# Tuning a minibinder against ThiS

The target is the thiamine biosynthesis protein ThiS from Micrococcales.

Target sequence: MESRSAPVPGPGTGASLPEIEVHLFAAVAAALGAERMLLRAGTVDEALGQLRAATDAPGARVLDSCSLLVNSVVCRDRTRALAPGDRVDVLPPFAGG

Starting binder sequence: MSELTAEDREELQELANKILRIAIAAYSALAERGEEPGRSRFYRILREYSGPFEYMEEGLLRFIDALEDIFEEFPEESRGPIRRAREILEKAA

The predicted pose of the binder on its target:
Amino acid sequence: MESRSAPVPGPGTGASLPEIEVHLFAAVAAALGAERMLLRAGTVDEALGQLRAATDAPGARVLDSCSLLVNSVVCRDRTRALAPGDRVDVLPPFAGG
Amino acid sequence: MSELTAEDREELQELANKILRIAIAAYSALAERGEEPGRSRFYRILREYSGPFEYMEEGLLRFIDALEDIFEEFPEESRGPIRRAREILEKAA
């Protein structure tokens, strides 16, 4: 059971975005300076937007080529809703530095 | 002494990315069925062996070996790319 991390409070408002756990790999982790981040985002696209805003242009380009997993399953529809506690993995392709 | 050419390195990068995508898809299919063996090992391999390709020629062999250890039956589509990558890398050994 993966619910042992800090408890997620119930929705603070009717419009609050879910808190999700983003795992970053390789060049993405380097560009963002973290291997794990907590974000509030309702969709994968929103999470990616926050990651792009947190890095520079080269990092943003790497993000555009990543494979994305939601709860270990490949995510092709980036507009699908996320739920609180979801795990998003951001996996870049192999590339020279 | 034999060293990898620029063309060899370009081919290896393409093969490595093909192998990675096949592995991710296979793992995703197992995860959908609740059958993801070695989940923490899979993510550890991705974290330890992903990086600038030109510095990881020996690392690519270890990456391939580690993936094969996780999957009981690695997808047949990966066998050609894996064999070709090993062929190229053994020229530098």

None of these binders has been made or tested, so all structures and binding effects are predictions.

## Step 1: Q13D/A16E/E54V

In the starting binder, our first parent, Q13 hydrogen-bonds to the backbone of target F94, A16 rests against that residue, and E54 has no steady contact. Do these mutations make the binder less sticky?

Result: Yes, it is predicted to be far less sticky. No reliable bound structure emerges. Two new negative charges beside a hydrophobic ring are a plausible cause.

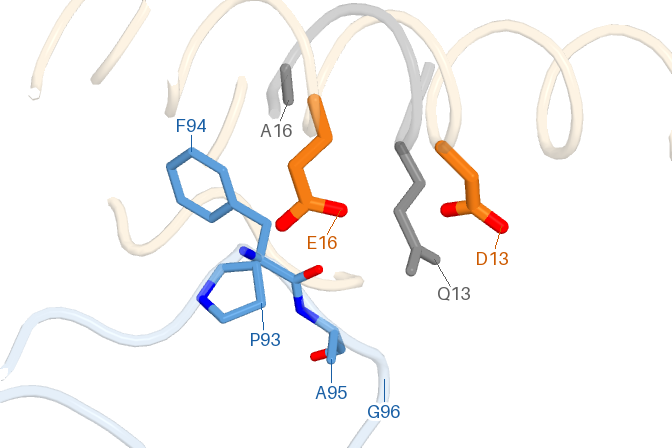
Q13D/A16E overlaid on the parent's pose near target F94, with old side chains gray, new ones orange and target residues blue. Dashes in these pictures mark polar contacts in a single prediction; only those that persist from model to model count as bonds in the text.

## Step 2: A25E/E57V

Neither A25 nor E57 of the binder makes steady contact with the target. Any binding penalty from mutating them?

Result: None; the prediction is a bonus, and this variant becomes the parent. E25 forms a salt bridge with target R76, while V57 stays out of the interface. The new charge pair is the likelier source of the gain.

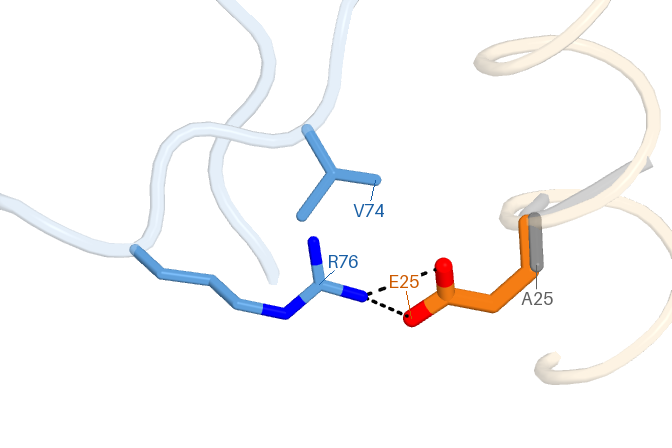
A25E with target V74 and R76.

## Step 3: N17T/R47G

Binder N17 touches target P93 and F94 and hydrogen-bonds to the F94 backbone. Binder R47 lies against target F25 and E35 and hydrogen-bonds to the backbone of target L24. What is the effect on binding?

Result: Negative, and strongly so in the prediction, which cannot place the binder with confidence. Threonine may be too short for the asparagine's hydrogen bond, while glycine removes a whole side chain and tends to weaken a helix.

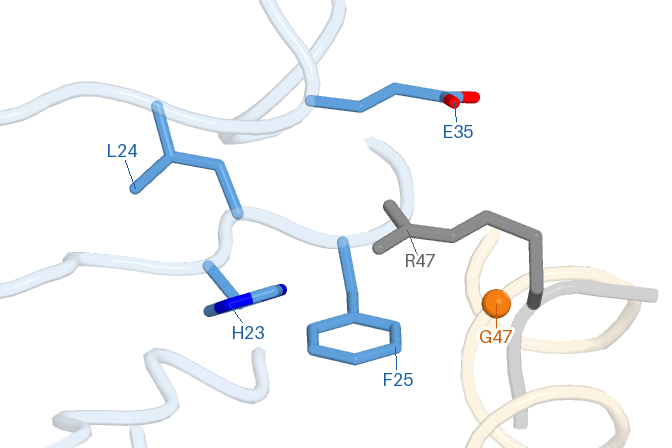
R47G overlaid on the parent's pose, with target L24, F25 and E35.

## Step 4: E32P/F63I

Binder E32 leans on target V73, and binder F63 meets target F94. Does this pair of mutations cost any stickiness?

Result: Yes, a great deal is predicted to go, and the binding pose becomes uncertain. Proline cannot donate a backbone hydrogen bond and may distort the first helix. Losing the ring at 63 could also contribute.

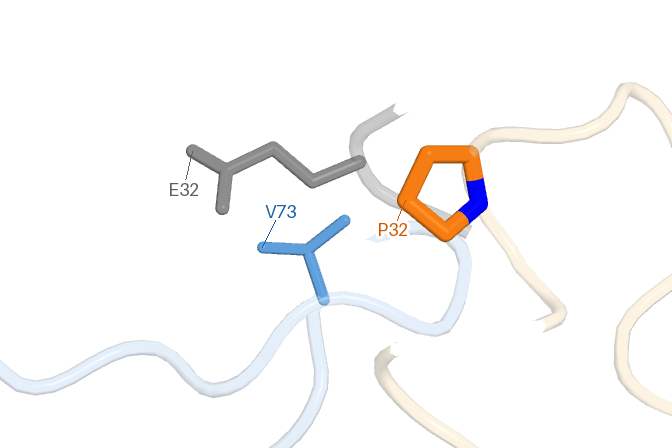
E32P overlaid on the parent's pose, with target V73.

## Step 5: A16F/N17M/S28W

Binder A16 and N17 both touch target F94, and N17 also meets P93 and bonds to the F94 backbone. Binder S28 nestles against target V73 and V74, hydrogen-bonding to the V74 backbone. Is there a penalty for these three mutations?

Result: Yes, a large predicted penalty, with no convincing complex. The larger side chains probably crowd the interface while giving up two hydrogen bonds to the target's backbone.

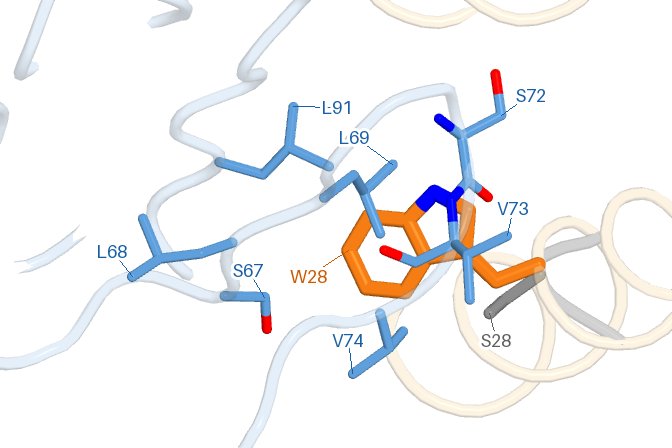
S28W overlaid on the parent's pose, with target L69, S72, V73 and V74.

## Step 6: R47I/F63M

Binder R47 contacts target F25 and E35 and bonds to the L24 backbone, while binder F63 touches target F94. How does binding respond?

Result: Negatively, by a wide computed margin. I47 keeps only the F25 contact, and M63 still reaches F94. Binder L20 and F53 pick up target P93 and G96, respectively, but binder Y43 loses its hydrogen bond to target S72. The added packing seems a poor trade for the lost polar contacts.

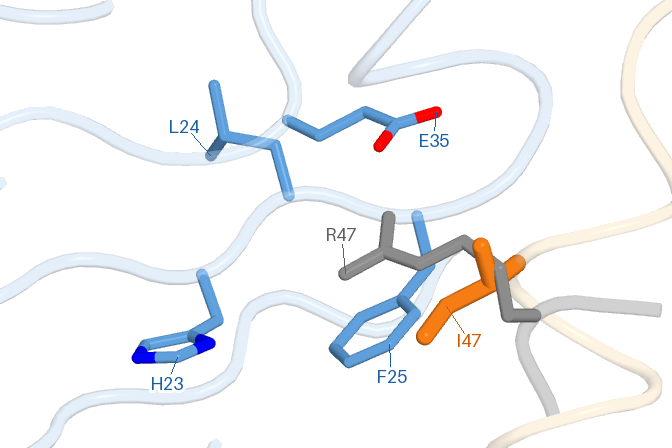
R47I with target L24, F25 and E35.

## Step 7: Y27M/S28E

Binder Y27 rests on target S72. Next door, S28 touches target V73 and V74 and bonds to the V74 backbone. Is the mutated binder less sticky?

Result: Yes, much less in the prediction, and it finds no dependable pose. Glutamate likely forces a long, charged group into a snug spot beside two valines, though the loss of the tyrosine may matter too.

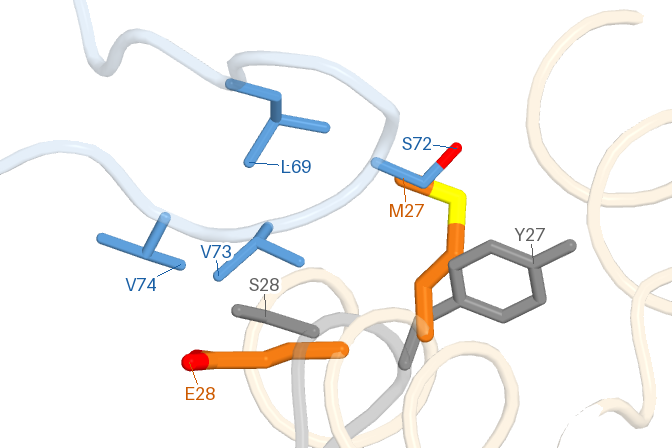
Y27M/S28E overlaid on the parent's pose, with target S72, V73 and V74.

## Step 8: I24V/Y43H

Binder I24 touches target L91. Binder Y43 spans target F25, L69, R87 and D89, with hydrogen bonds to S72 and D89. Do the smaller replacements carry a penalty?

Result: Yes, binding is predicted to weaken. V24 meets target L69 instead of L91. H43 touches target H23 and F25 and keeps the D89 bond, but loses L69, S72 and R87. Histidine appears too short to bridge this patch.

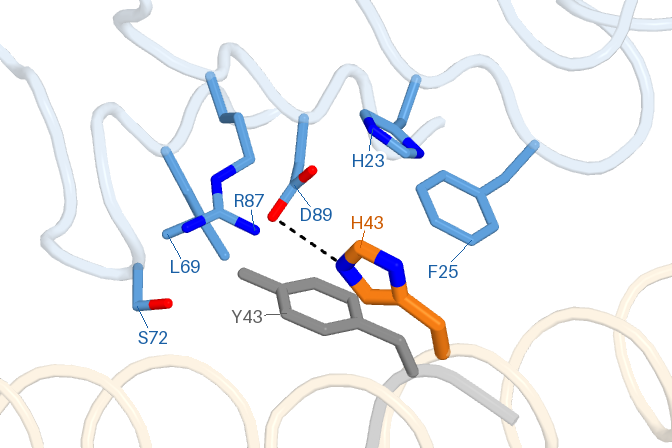
Y43H with target H23, F25, S72, R87 and D89.

## Step 9: E32Y/Y43W

Binder E32 contacts target V73, while binder Y43 covers target F25, L69, R87 and D89 and bonds to S72 and D89. What is the verdict on these mutations?

Result: Negative, as modelled. Y32 still meets V73, and binder I24 gains target L69. W43 extends the packing to S72 and L91 but makes neither hydrogen bond. Together with step 8, this suggests that tyrosine's reach and hydroxyl matter more than ring area.

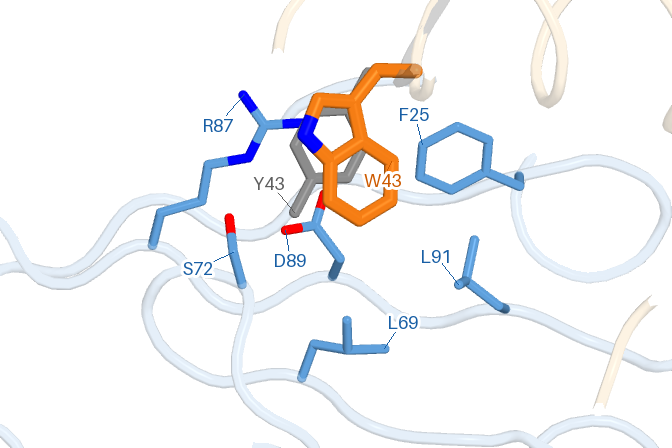
Y43W with target F25, L69, S72, D89 and L91.

## Step 10: S28T/F53Q/G59D

Binder S28 sits against target V73 and V74, bonded to the V74 backbone. Binder F53 touches target F94, and G59 has no regular partner on the target. Does stickiness drop with these mutations?

Result: Yes, the predicted drop is steep, and no trustworthy pose remains. Threonine keeps a hydroxyl, but even its extra methyl may be too much here. The lost ring at 53 and the new charge at 59 are also suspects.

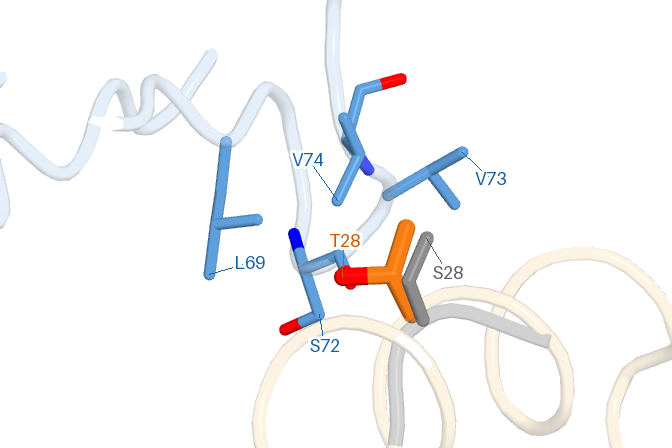
S28T overlaid on the parent's pose, with target V73 and V74.

## Step 11: L20F/A31M

Binder L20 touches target F94, and binder A31 touches target S72. Any penalty for enlarging both?

Result: Yes, a heavy one is predicted. F20 reaches target L91 as well as F94, M31 stays on S72, and binder Y27 loses its S72 contact. These modest shifts do not explain so large a decline.

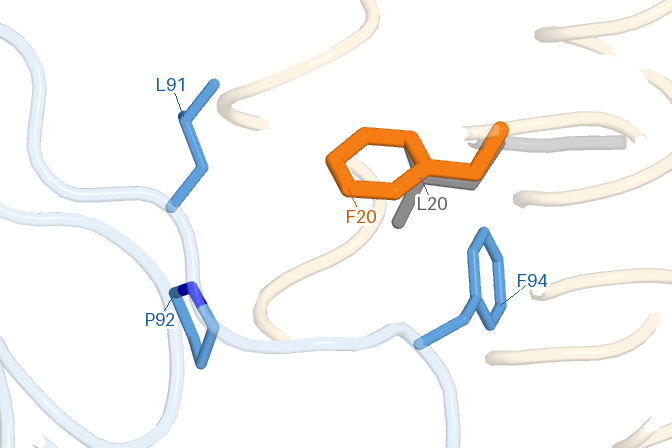
L20F with target L91, P92 and F94.

## Step 12: A31K/P52A

Binder A31 rests on target S72, while binder P52, in the second helix, has no lasting target contact. What happens to binding?

Result: The predicted effect is positive, and this becomes the parent. K31 hydrogen-bonds to target S72 and the N71 backbone and lies along V73, while A52 meets target F94. Binder Q13 gains packing with F94, and binder I24 trades target L91 for L69 and V74. Binder L20 loses F94, and S28 loses its packing with V74.

Lysine can donate hydrogen bonds to this loop as the methionine of step 11 could not, and alanine suits a helix better than proline. Either or both may explain the gain.

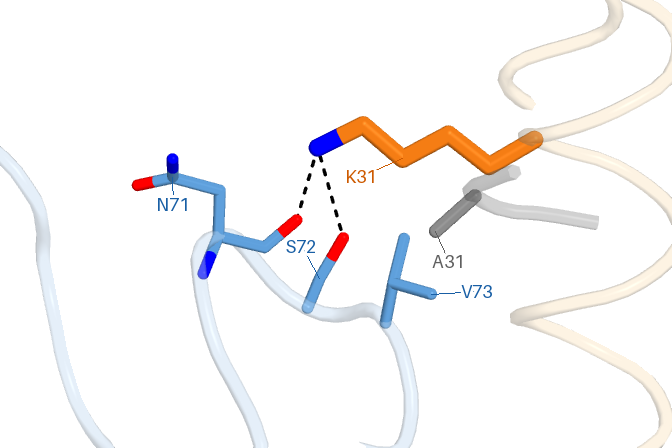
A31K with target N71, S72 and V73.

## Step 13: M1S/R39E/R44A

Binder M1, R39 and R44 all lack steady target contacts in the parent, although in the starting design R39 bonded to target S72 and lay near target R87. Is the variant less sticky?

Result: No, it is predicted to be stickier, and it takes over as parent. E39 touches and hydrogen-bonds to S72, while S1 and A44 make no steady contact. Binder Y43 gains a bond to the S72 backbone and packing with target D89, and binder F42 loses target L69. Removing positive charge near R87 may ease repulsion.

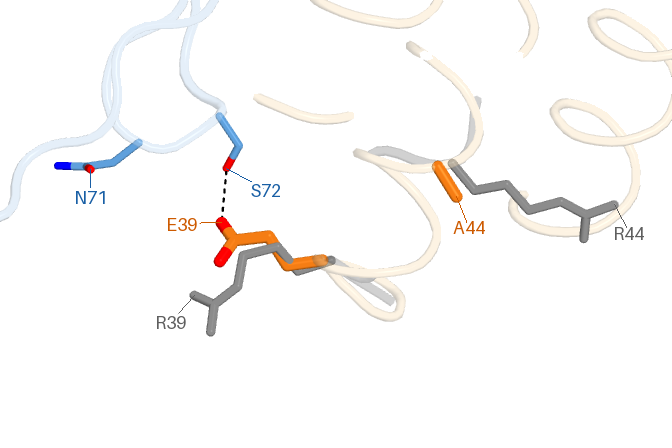
R39E/R44A with target N71 and S72.

## Step 14: Q13E/Y43R/F53Q

Binder Q13 touches target F94 and A95 and bonds to the G96 backbone. Binder Y43 contacts target S72, R87 and D89 and bonds to the S72 backbone, while binder F53 meets target A26, P92 and F94. Is there a binding penalty?

Result: Yes, the prediction shows a penalty. E13 keeps its packing but loses the G96 bond. R43 bonds to S72 but puts a positive charge beside R87, and Q53 exchanges P92 for a bond to the A95 backbone. Binder K31 and Y49 also lose their bonds to S72 and P92, respectively. Repulsion and lost hydrogen bonds probably add up.

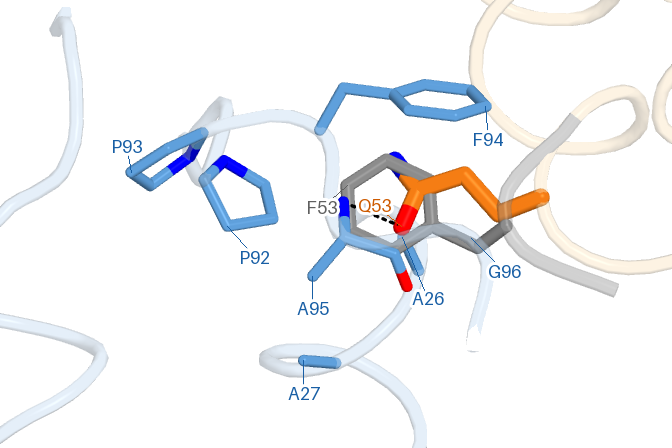
F53Q with target A26, P92, F94 and A95.

## Step 15: E25D/E39V

Binder E25 forms the salt bridge with target R76, and binder E39 touches and bonds to target S72. What is the effect?

Result: Neutral, as predicted binding stays about the same, and the parent is kept. D25 preserves the salt bridge, V39 only grazes S72, and binder F42 regains target L69. Either acid seems to serve at 25. The E39 hydrogen bond looks dispensable, so step 13 may owe more to the arginines it removed.

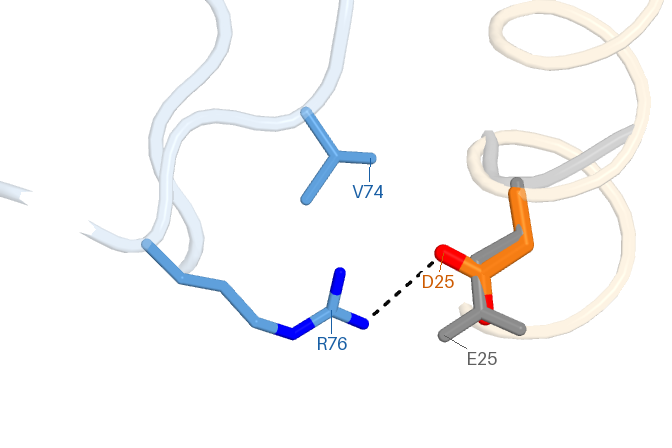
E25D with target V74 and R76.

## Step 16: S28L/Y49L

Binder S28 touches target V73 and bonds to the V74 backbone. Binder Y49 lies against target F94 and bonds to the backbones of P92 and F94. Do two leucines make the binder less sticky?

Result: Yes, far less by prediction, with no credible bound arrangement. Leucine side chains cannot form any of these hydrogen bonds, and the one at 28 is probably too bulky as well.

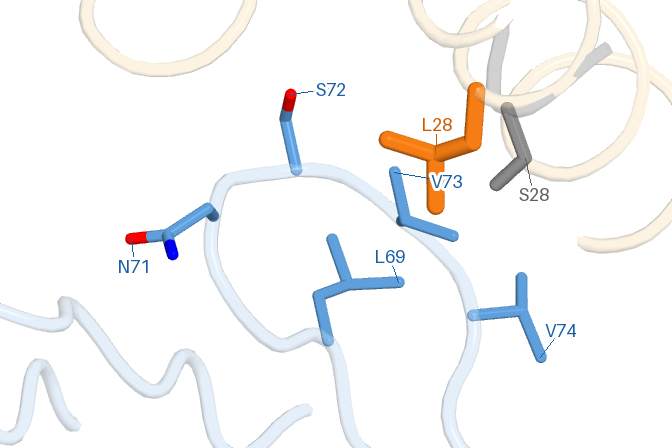
S28L overlaid on the parent's pose, with target S72, V73 and V74.

## Step 17: A16G/L60F

Binder A16 and L60, on the first and third helices, both touch target F94. Any penalty from shrinking one and enlarging the other?

Result: Yes, a large penalty is predicted. G16 hardly reaches F94, F60 keeps contact with it, and binder F53 loses target P92. Glycine may loosen the helix while the new ring reshapes the pocket around F94.

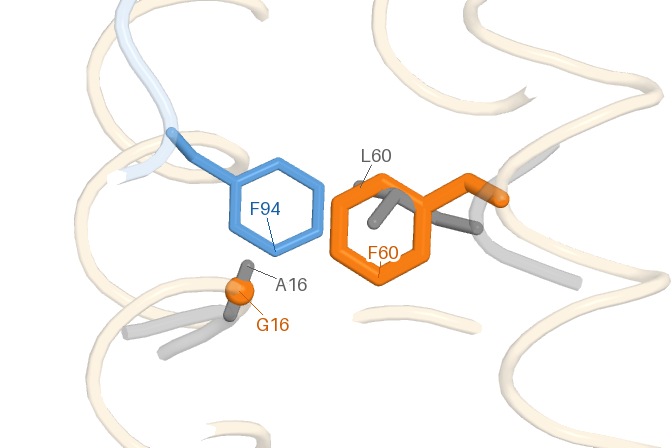
A16G/L60F with target F94.

## What ThiS wants from a binder

The best design comes from step 13 and carries M1S/A25E/A31K/R39E/R44A/P52A/E57V. It has a confidently modelled interface and is predicted to bind far better than the starting design.

Final binder sequence: SSELTAEDREELQELANKILRIAIEAYSALKERGEEPGESRFYAILREYSGAFEYMVEGLLRFIDALEDIFEEFPEESRGPIRRAREILEKAA

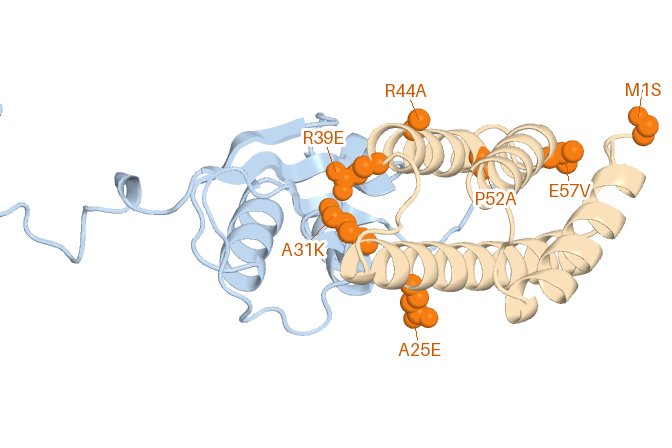
The final complex, with the target pale blue, the binder pale orange and the side chains changed from the start as orange spheres.

Every step changed several residues at once, so the preferences at single positions are inferences.

The predictions favor a close-fitting pocket for target F94, lined by binder A16, A52, F53, M56 and L60. Around it, binder Q13, N17 and Y49 hydrogen-bond to the backbone of the target's tail. Binder L46, R47 and S50 cover target F25, and binder I24 supplies a hydrophobic contact to target L69 and V74.

Along target residues 71 to 76, the predictions favor polar side chains of the right size: serine at binder position 28, lysine at 31 and either acid at 25 to pair with R76. Tyrosine at 43 suits the patch between target S72 and D89, while position 39 accepts glutamate or valine.

They argue against enlarging S28, since all four variants that did so lost a reliable pose. They also discourage acids beside target F94, positive charge near target R87, new prolines or glycines in the contacting helices, and trading hydrogen bonds for extra hydrophobic bulk.